User: The target is a RICIN domain-containing protein from Streptomyces.

Target sequence: MKKRQASLTVRTRIAALALGLGTLVTGLFPGSASASGASASQAGVAAAGTEFVSLGTLRCLDSNGRGDVYTLRCNYGDYQRWEGTASFNSPGLIRNVATGLCLQRPTTDRGPIIADRCRPNYGPQMWKLRTTGSPEAEIYSGSACLDSNAAGSVYALGCNGGNYQKWYRVYRPA

Starting minibinder: MSDDSKITFTEVIDLLTKLNNSIEGKENPKKIKKGIKSLMKIVKRNPKFSSSMLKYLKRLLAKVEDEEDEDDER

Modelled complex:
Amino acid sequence: MKKRQASLTVRTRIAALALGLGTLVTGLFPGSASASGASASQAGVAAAGTEFVSLGTLRCLDSNGRGDVYTLRCNYGDYQRWEGTASFNSPGLIRNVATGLCLQRPTTDRGPIIADRCRPNYGPQMWKLRTTGSPEAEIYSGSACLDSNAAGSVYALGCNGGNYQKWYRVYRPA
Amino acid sequence: MSDDSKITFTEVIDLLTKLNNSIEGKENPKKIKKGIKSLMKIVKRNPKFSSSMLKYLKRLLAKVEDEEDEDDER
């Protein structure tokens, strides 16, 4: 019988202990990415980036080349990886690794969240992170928080402290 | 004192998202339930994880149990 049906489900059957994932982001090889590691990473390797995982749904923030923004089941690909200068200390961009487009809060009342051409210092594209408890964070621009629902819609709403406005951040190295 | 004392935040989130993917994909519910229960133990023993995560795991477990009942009845 095959490797048990669960073979793929949880990736390597690590139902309990983290084994196999092997990404000790904390331990880190400081392999300062650029400096020491030079090694295995070659041209063509997947780009480094951060996944934003909804606390309320466990789906990942996703986008496409048209600039639509939504959540989907996490697939660990570049359309679900984000980078940029937004941080806990200062506002900045959140750019999709696959498309190069930047997350933008609505510029009209009740408009959608989109991803658009990156414009540094453009207020609607300036996001900041704020912890509301370990290990999750809010992601906000102006007075609005990035929000989502179980159907996969993403919007900006007044910050309400709810789980749909809380995101885990998962860094993936190259 | 076991490997779970060294489990990182990223590894826990990876397990959570893979479990959710399996639930949404309607994979083997018995394995999913076992995985949820194991992860609940890890979260309970590591105070750096919030009570919100444990509450979410309980909801996942209930969701999987409801889907089992649907399959048995319909």

Expert: All structures and outcomes here are computed predictions, with nothing measured in a lab.

User: The first round gives the binder glutamate in place of Ser22 and phenylalanine in place of Leu60. What happens?

Expert: Ser22, in helix 1, has no lasting target contact, and Leu60, in helix 3, grazes target Leu58. Predicted binding is much weaker, so the starting design remains the parent sequence. The variant cannot be placed reliably on the target, and neither substitution can be blamed individually.

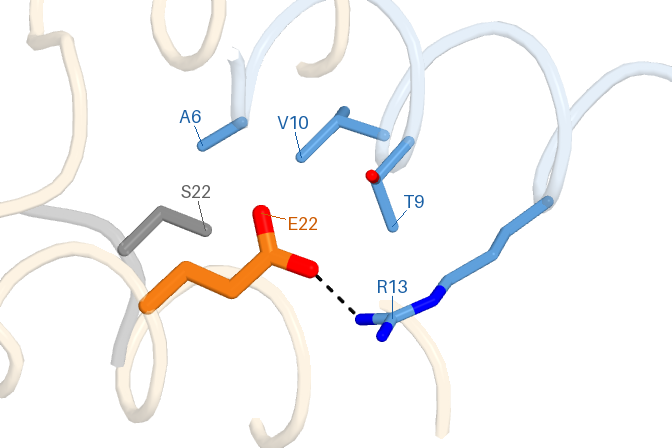
Glutamate (orange) replaces binder Ser22 (gray), with target Ala6, Thr9, Val10 and Arg13 in blue. Dashes in these pictures mark polar contacts in a single prediction; some don't hold up in repeat predictions, and the text doesn't count them.

User: What about leucine in place of Lys18?

Expert: This helix 1 lysine rests against target Tyr76. The substitution is expected to reduce affinity and is dropped. Leucine still meets Tyr76, but the binder shifts, gaining helix 3 contacts while its Asn21 stops packing against target Arg73. That trade may be unfavorable.

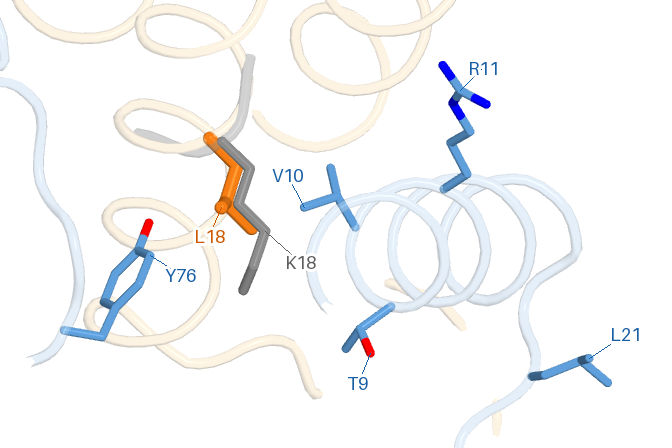
Leucine replaces binder Lys18, with target residues including Val10 and Tyr76.

User: And arginine in place of Leu15, with histidine in place of Asn21?

Expert: Both lie in helix 1. Leu15 has no regular target partner, while Asn21 lies against target Arg73 and hydrogen-bonds with it and the Cys74 backbone. The pair is predicted to bind far worse and is discarded. Histidine still engages Arg73, but the Cys74 bond disappears and binder Thr17 leaves target Val53. Those losses may matter, though the substitutions' effects cannot be separated.

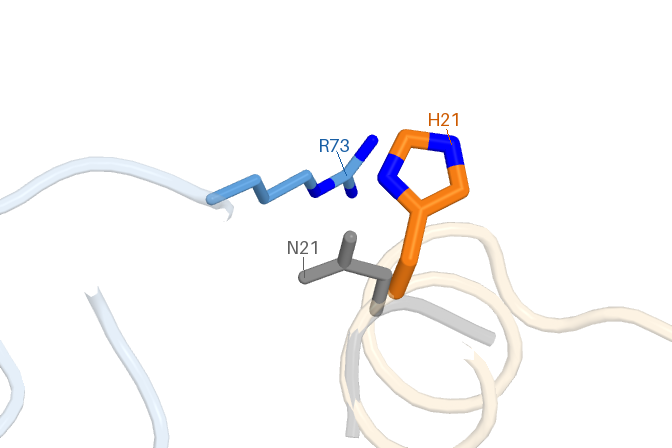
Histidine replaces binder Asn21, shown with target Arg73.

User: How does glutamate in place of Asn21 fare?

Expert: It removes the same asparagine that links target Arg73 and Cys74. Predicted affinity falls sharply, so the parent sequence stands. Glutamate only brushes Cys74, and binder Thr17 again loses target Val53. Unlike asparagine, glutamate has no side-chain hydrogen-bond donor, which may be costly in this parent sequence.

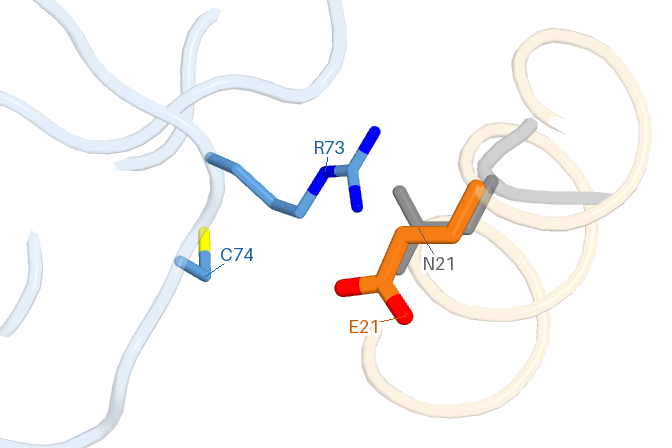
Glutamate replaces binder Asn21, with target Arg73 and Cys74.

User: What does threonine in place of Asn28 do?

Expert: Asn28 sits in a binder loop without consistently reaching the target. Predicted binding is far weaker, and asparagine stays. The binder shifts, but threonine finds no partner either, so the contacts leave this unexplained.

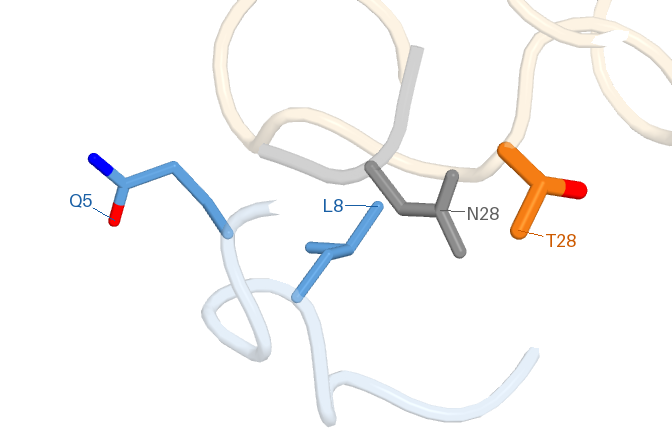
Threonine replaces binder Asn28, with target Gln5 and Leu8.

User: And tyrosine in place of Glu24?

Expert: From helix 1, Glu24 forms salt bridges with target Arg59 and Arg73. The substitution is expected to reduce affinity greatly and is not kept. No dependable binding arrangement emerges, probably because a neutral ring cannot replace a negative charge shared by two arginines.

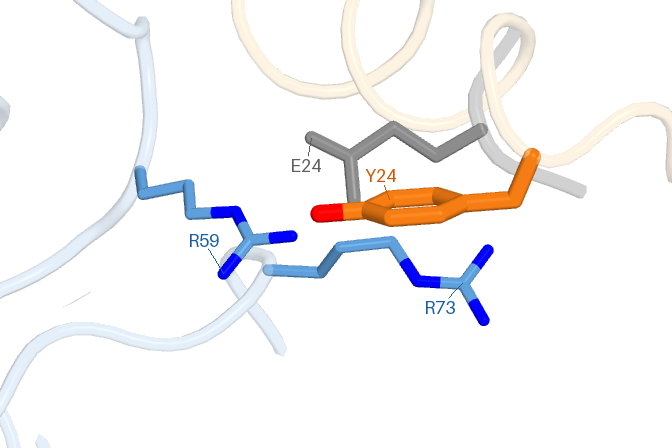
Tyrosine replaces binder Glu24, overlaid on the earlier pose with target Arg59 and Arg73.

User: What about glutamate in place of Lys18?

Expert: This reverses the charge lying against target Tyr76. The variant is predicted to bind worse, so lysine remains. Glutamate hydrogen-bonds to Tyr76 as the binder moves, but that apparently does not compensate for the altered fit.

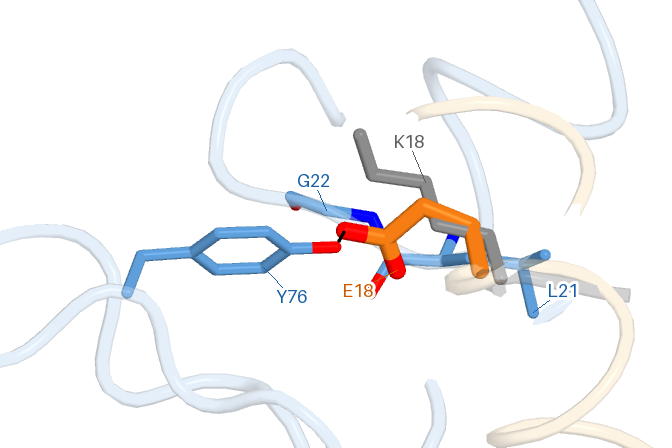
Glutamate replaces binder Lys18, with target Leu21, Gly22 and Tyr76.

User: What follows from lysine in place of Tyr56?

Expert: Tyr56, in helix 3, covers target Gly56, Thr57 and Leu58 and hydrogen-bonds to the Thr57 backbone. Predicted binding is stronger, and this becomes the parent sequence. Lysine only skims target Leu55 and Tyr168, but binder Leu60 now settles against target Leu58. Removing the rigid ring may let the helix seat better.

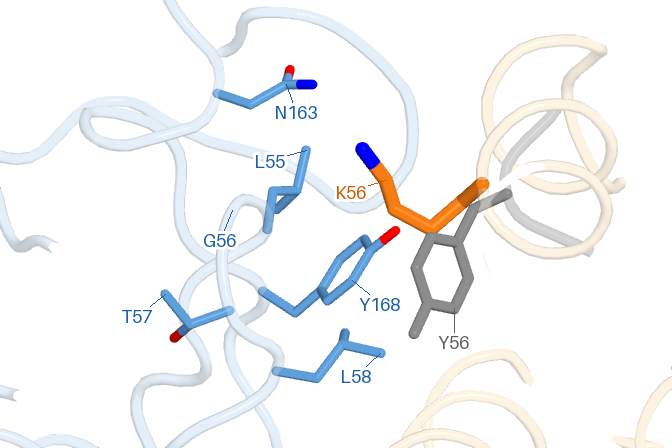
Lysine replaces binder Tyr56, with target Leu55 through Leu58, Asn163 and Tyr168.

User: And leucine in place of Lys31?

Expert: Lys31, in helix 2, makes no persistent target contact. Predicted affinity is about the same, so the parent sequence is retained. Leucine grazes target Leu17, perhaps too lightly to matter.

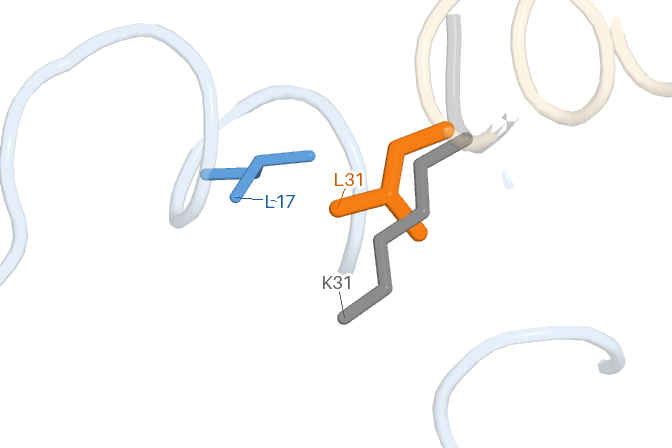
Leucine replaces binder Lys31, shown with target Leu17.

User: What about valine in place of Thr17, together with glutamate in place of Asn21?

Expert: In helix 1, Thr17 touches target Val53 and Cys74 and hydrogen-bonds to Tyr76, while Asn21 bonds to target Arg73 and Cys74. The pair is expected to enhance affinity, and both are carried forward. Valine rests on Cys74 and glutamate on Arg73. Binder Lys18, Glu24 and Met53 lose their packing against target Tyr76, Arg73 and Pro135, respectively.

Losing threonine's hydroxyl may let the helix move to accommodate glutamate, which fared poorly alone. However, valine is never tested separately, and binder Lys56 is now present too, so the cause is uncertain.

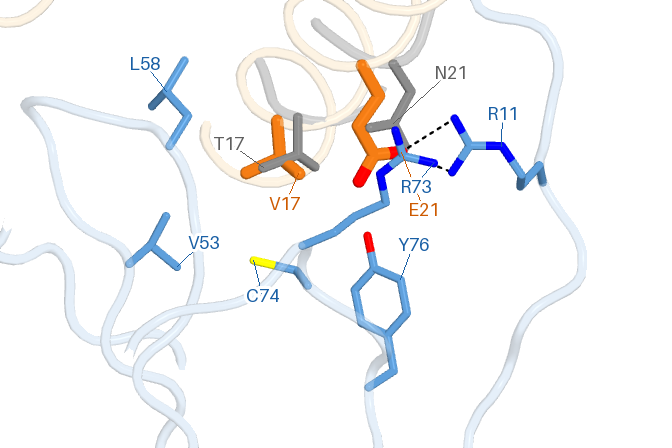
Valine and glutamate replace binder Thr17 and Asn21, with target residues including Val53, Arg73, Cys74 and Tyr76.

User: How about aspartate in place of Gly25?

Expert: Gly25, in helix 1, has no stable contact with the target. The variant is predicted to bind better and becomes the parent sequence. Aspartate forms a salt bridge with target Arg73, likely reinforcing the acidic patch of binder Glu21 and Glu24.

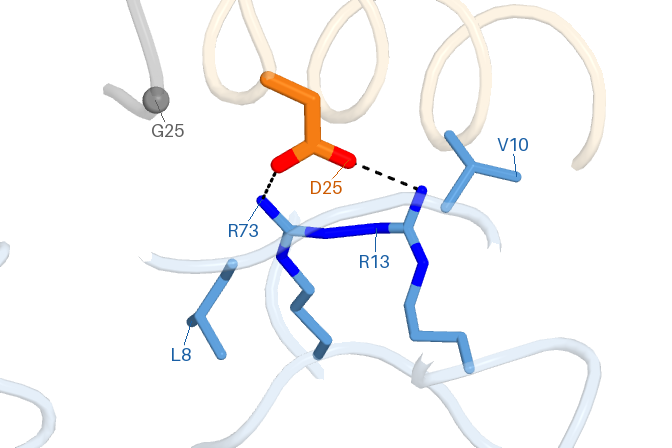
Aspartate replaces binder Gly25, with target Leu8, Val10, Arg13 and Arg73.

User: What does leucine in place of Lys18 do in this parent sequence?

Expert: Lys18 has by now left target Tyr76. Predicted binding is essentially unchanged, and lysine stays. Leucine also lacks a steady partner, although binder Leu15 reaches target Leu17. The position plausibly matters less once it is disengaged.

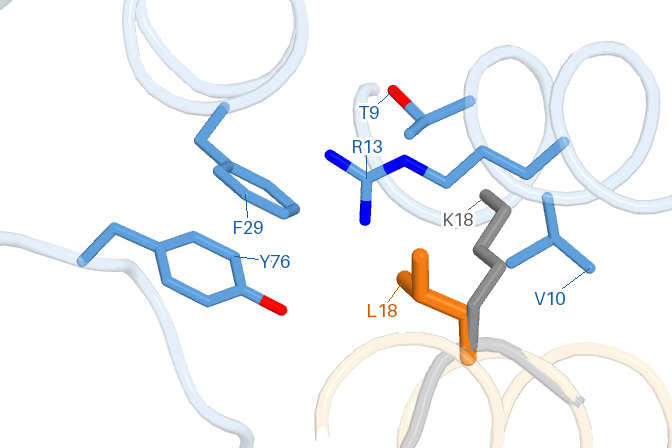
Leucine replaces binder Lys18, with target residues including Arg13, Phe29 and Tyr76.

User: And leucine in place of Lys31, now?

Expert: Lys31 still has no regular target partner. Expected affinity holds level, so the substitution is not adopted. Leucine nestles against target Leu17, Gly20 and Leu21, suggesting that added nonpolar contact away from the main site need not help.

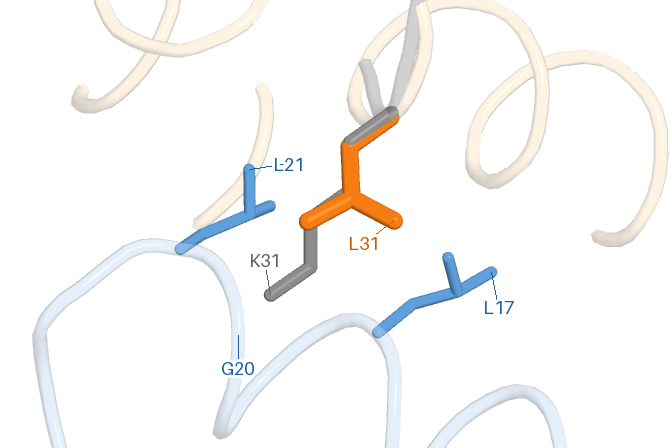
Leucine replaces binder Lys31, with target Leu17, Gly20 and Leu21.

User: What about methionine in place of Asn28?

Expert: This loop asparagine remains without a lasting target contact. Predicted binding is weaker, and the parent sequence is kept. Methionine gains no partner, yet the binder adopts a different pose. Since threonine also did poorly, asparagine may support the loop's shape, though the contacts cannot establish that.

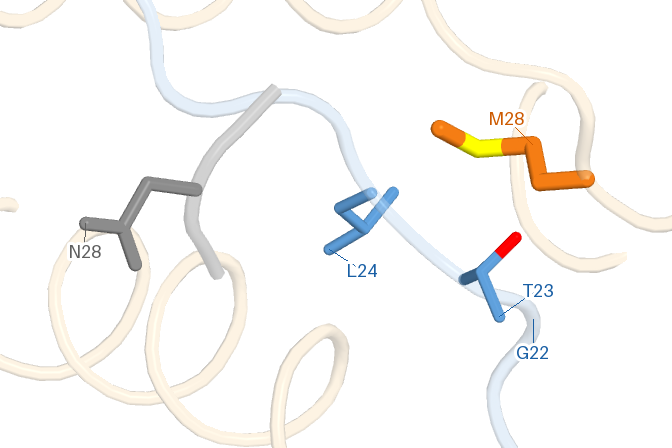
Methionine replaces binder Asn28, with target Gly22, Thr23 and Leu24.

User: And phenylalanine in place of Lys48?

Expert: Lys48, in helix 3, just brushes target Pro135. The variant is predicted to bind about equally well and is set aside. Phenylalanine touches Pro135 just as lightly, probably burying little of its ring.

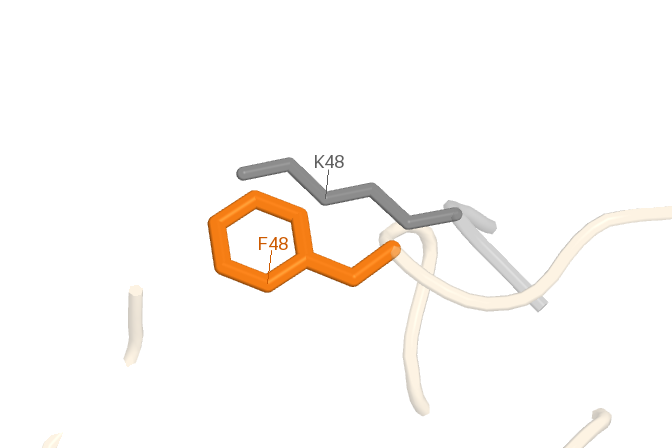
Phenylalanine replaces binder Lys48, with no target residue near enough to draw.

User: Which design comes out best overall?

Expert: The one with Val17, Glu21, Asp25 and Lys56, which is predicted to bind far better than the start, with a confidently modelled interface.

Final sequence: MSDDSKITFTEVIDLLVKLNESIEDKENPKKIKKGIKSLMKIVKRNPKFSSSMLKKLKRLLAKVEDEEDEDDER

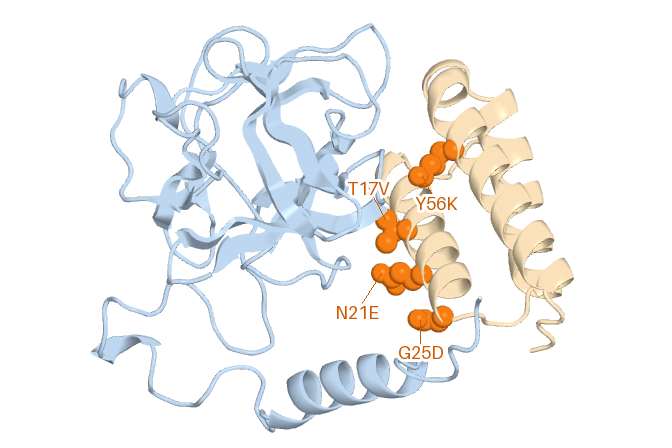
The final complex shows the target in pale blue, the binder in pale orange and the substituted side chains as orange spheres.

User: What does this target want from a binder?

Expert: The predictions favor a helix 1 that combines nonpolar packing with negative charge. Binder Phe9, Thr10 and Ile13 cover the target patch of Val53, Pro135, Tyr168 and Val170. Binder Leu16 and Asn20 meet target Leu58, and binder Val17 meets target Cys74. Acidic side chains suit the target's arginines: binder Asp14 pairs with Arg172, Glu24 with Arg59 and Arg73, and Asp25 with Arg73.

On binder helix 3, Ser52 hydrogen-bonds to target Glu136 and Met53 lies against target Tyr168. Flexible lysine is favored over tyrosine at position 56, ending up against target Leu55 and Leu58 and bonded to the target's Gly56 backbone.

The predictions argue against swapping binder Glu24 for an aromatic residue, replacing loop Asn28, or introducing Glu21 without its accompanying substitutions. Extra hydrophobic side chains at binder positions 18, 31 and 48 bring no predicted gain.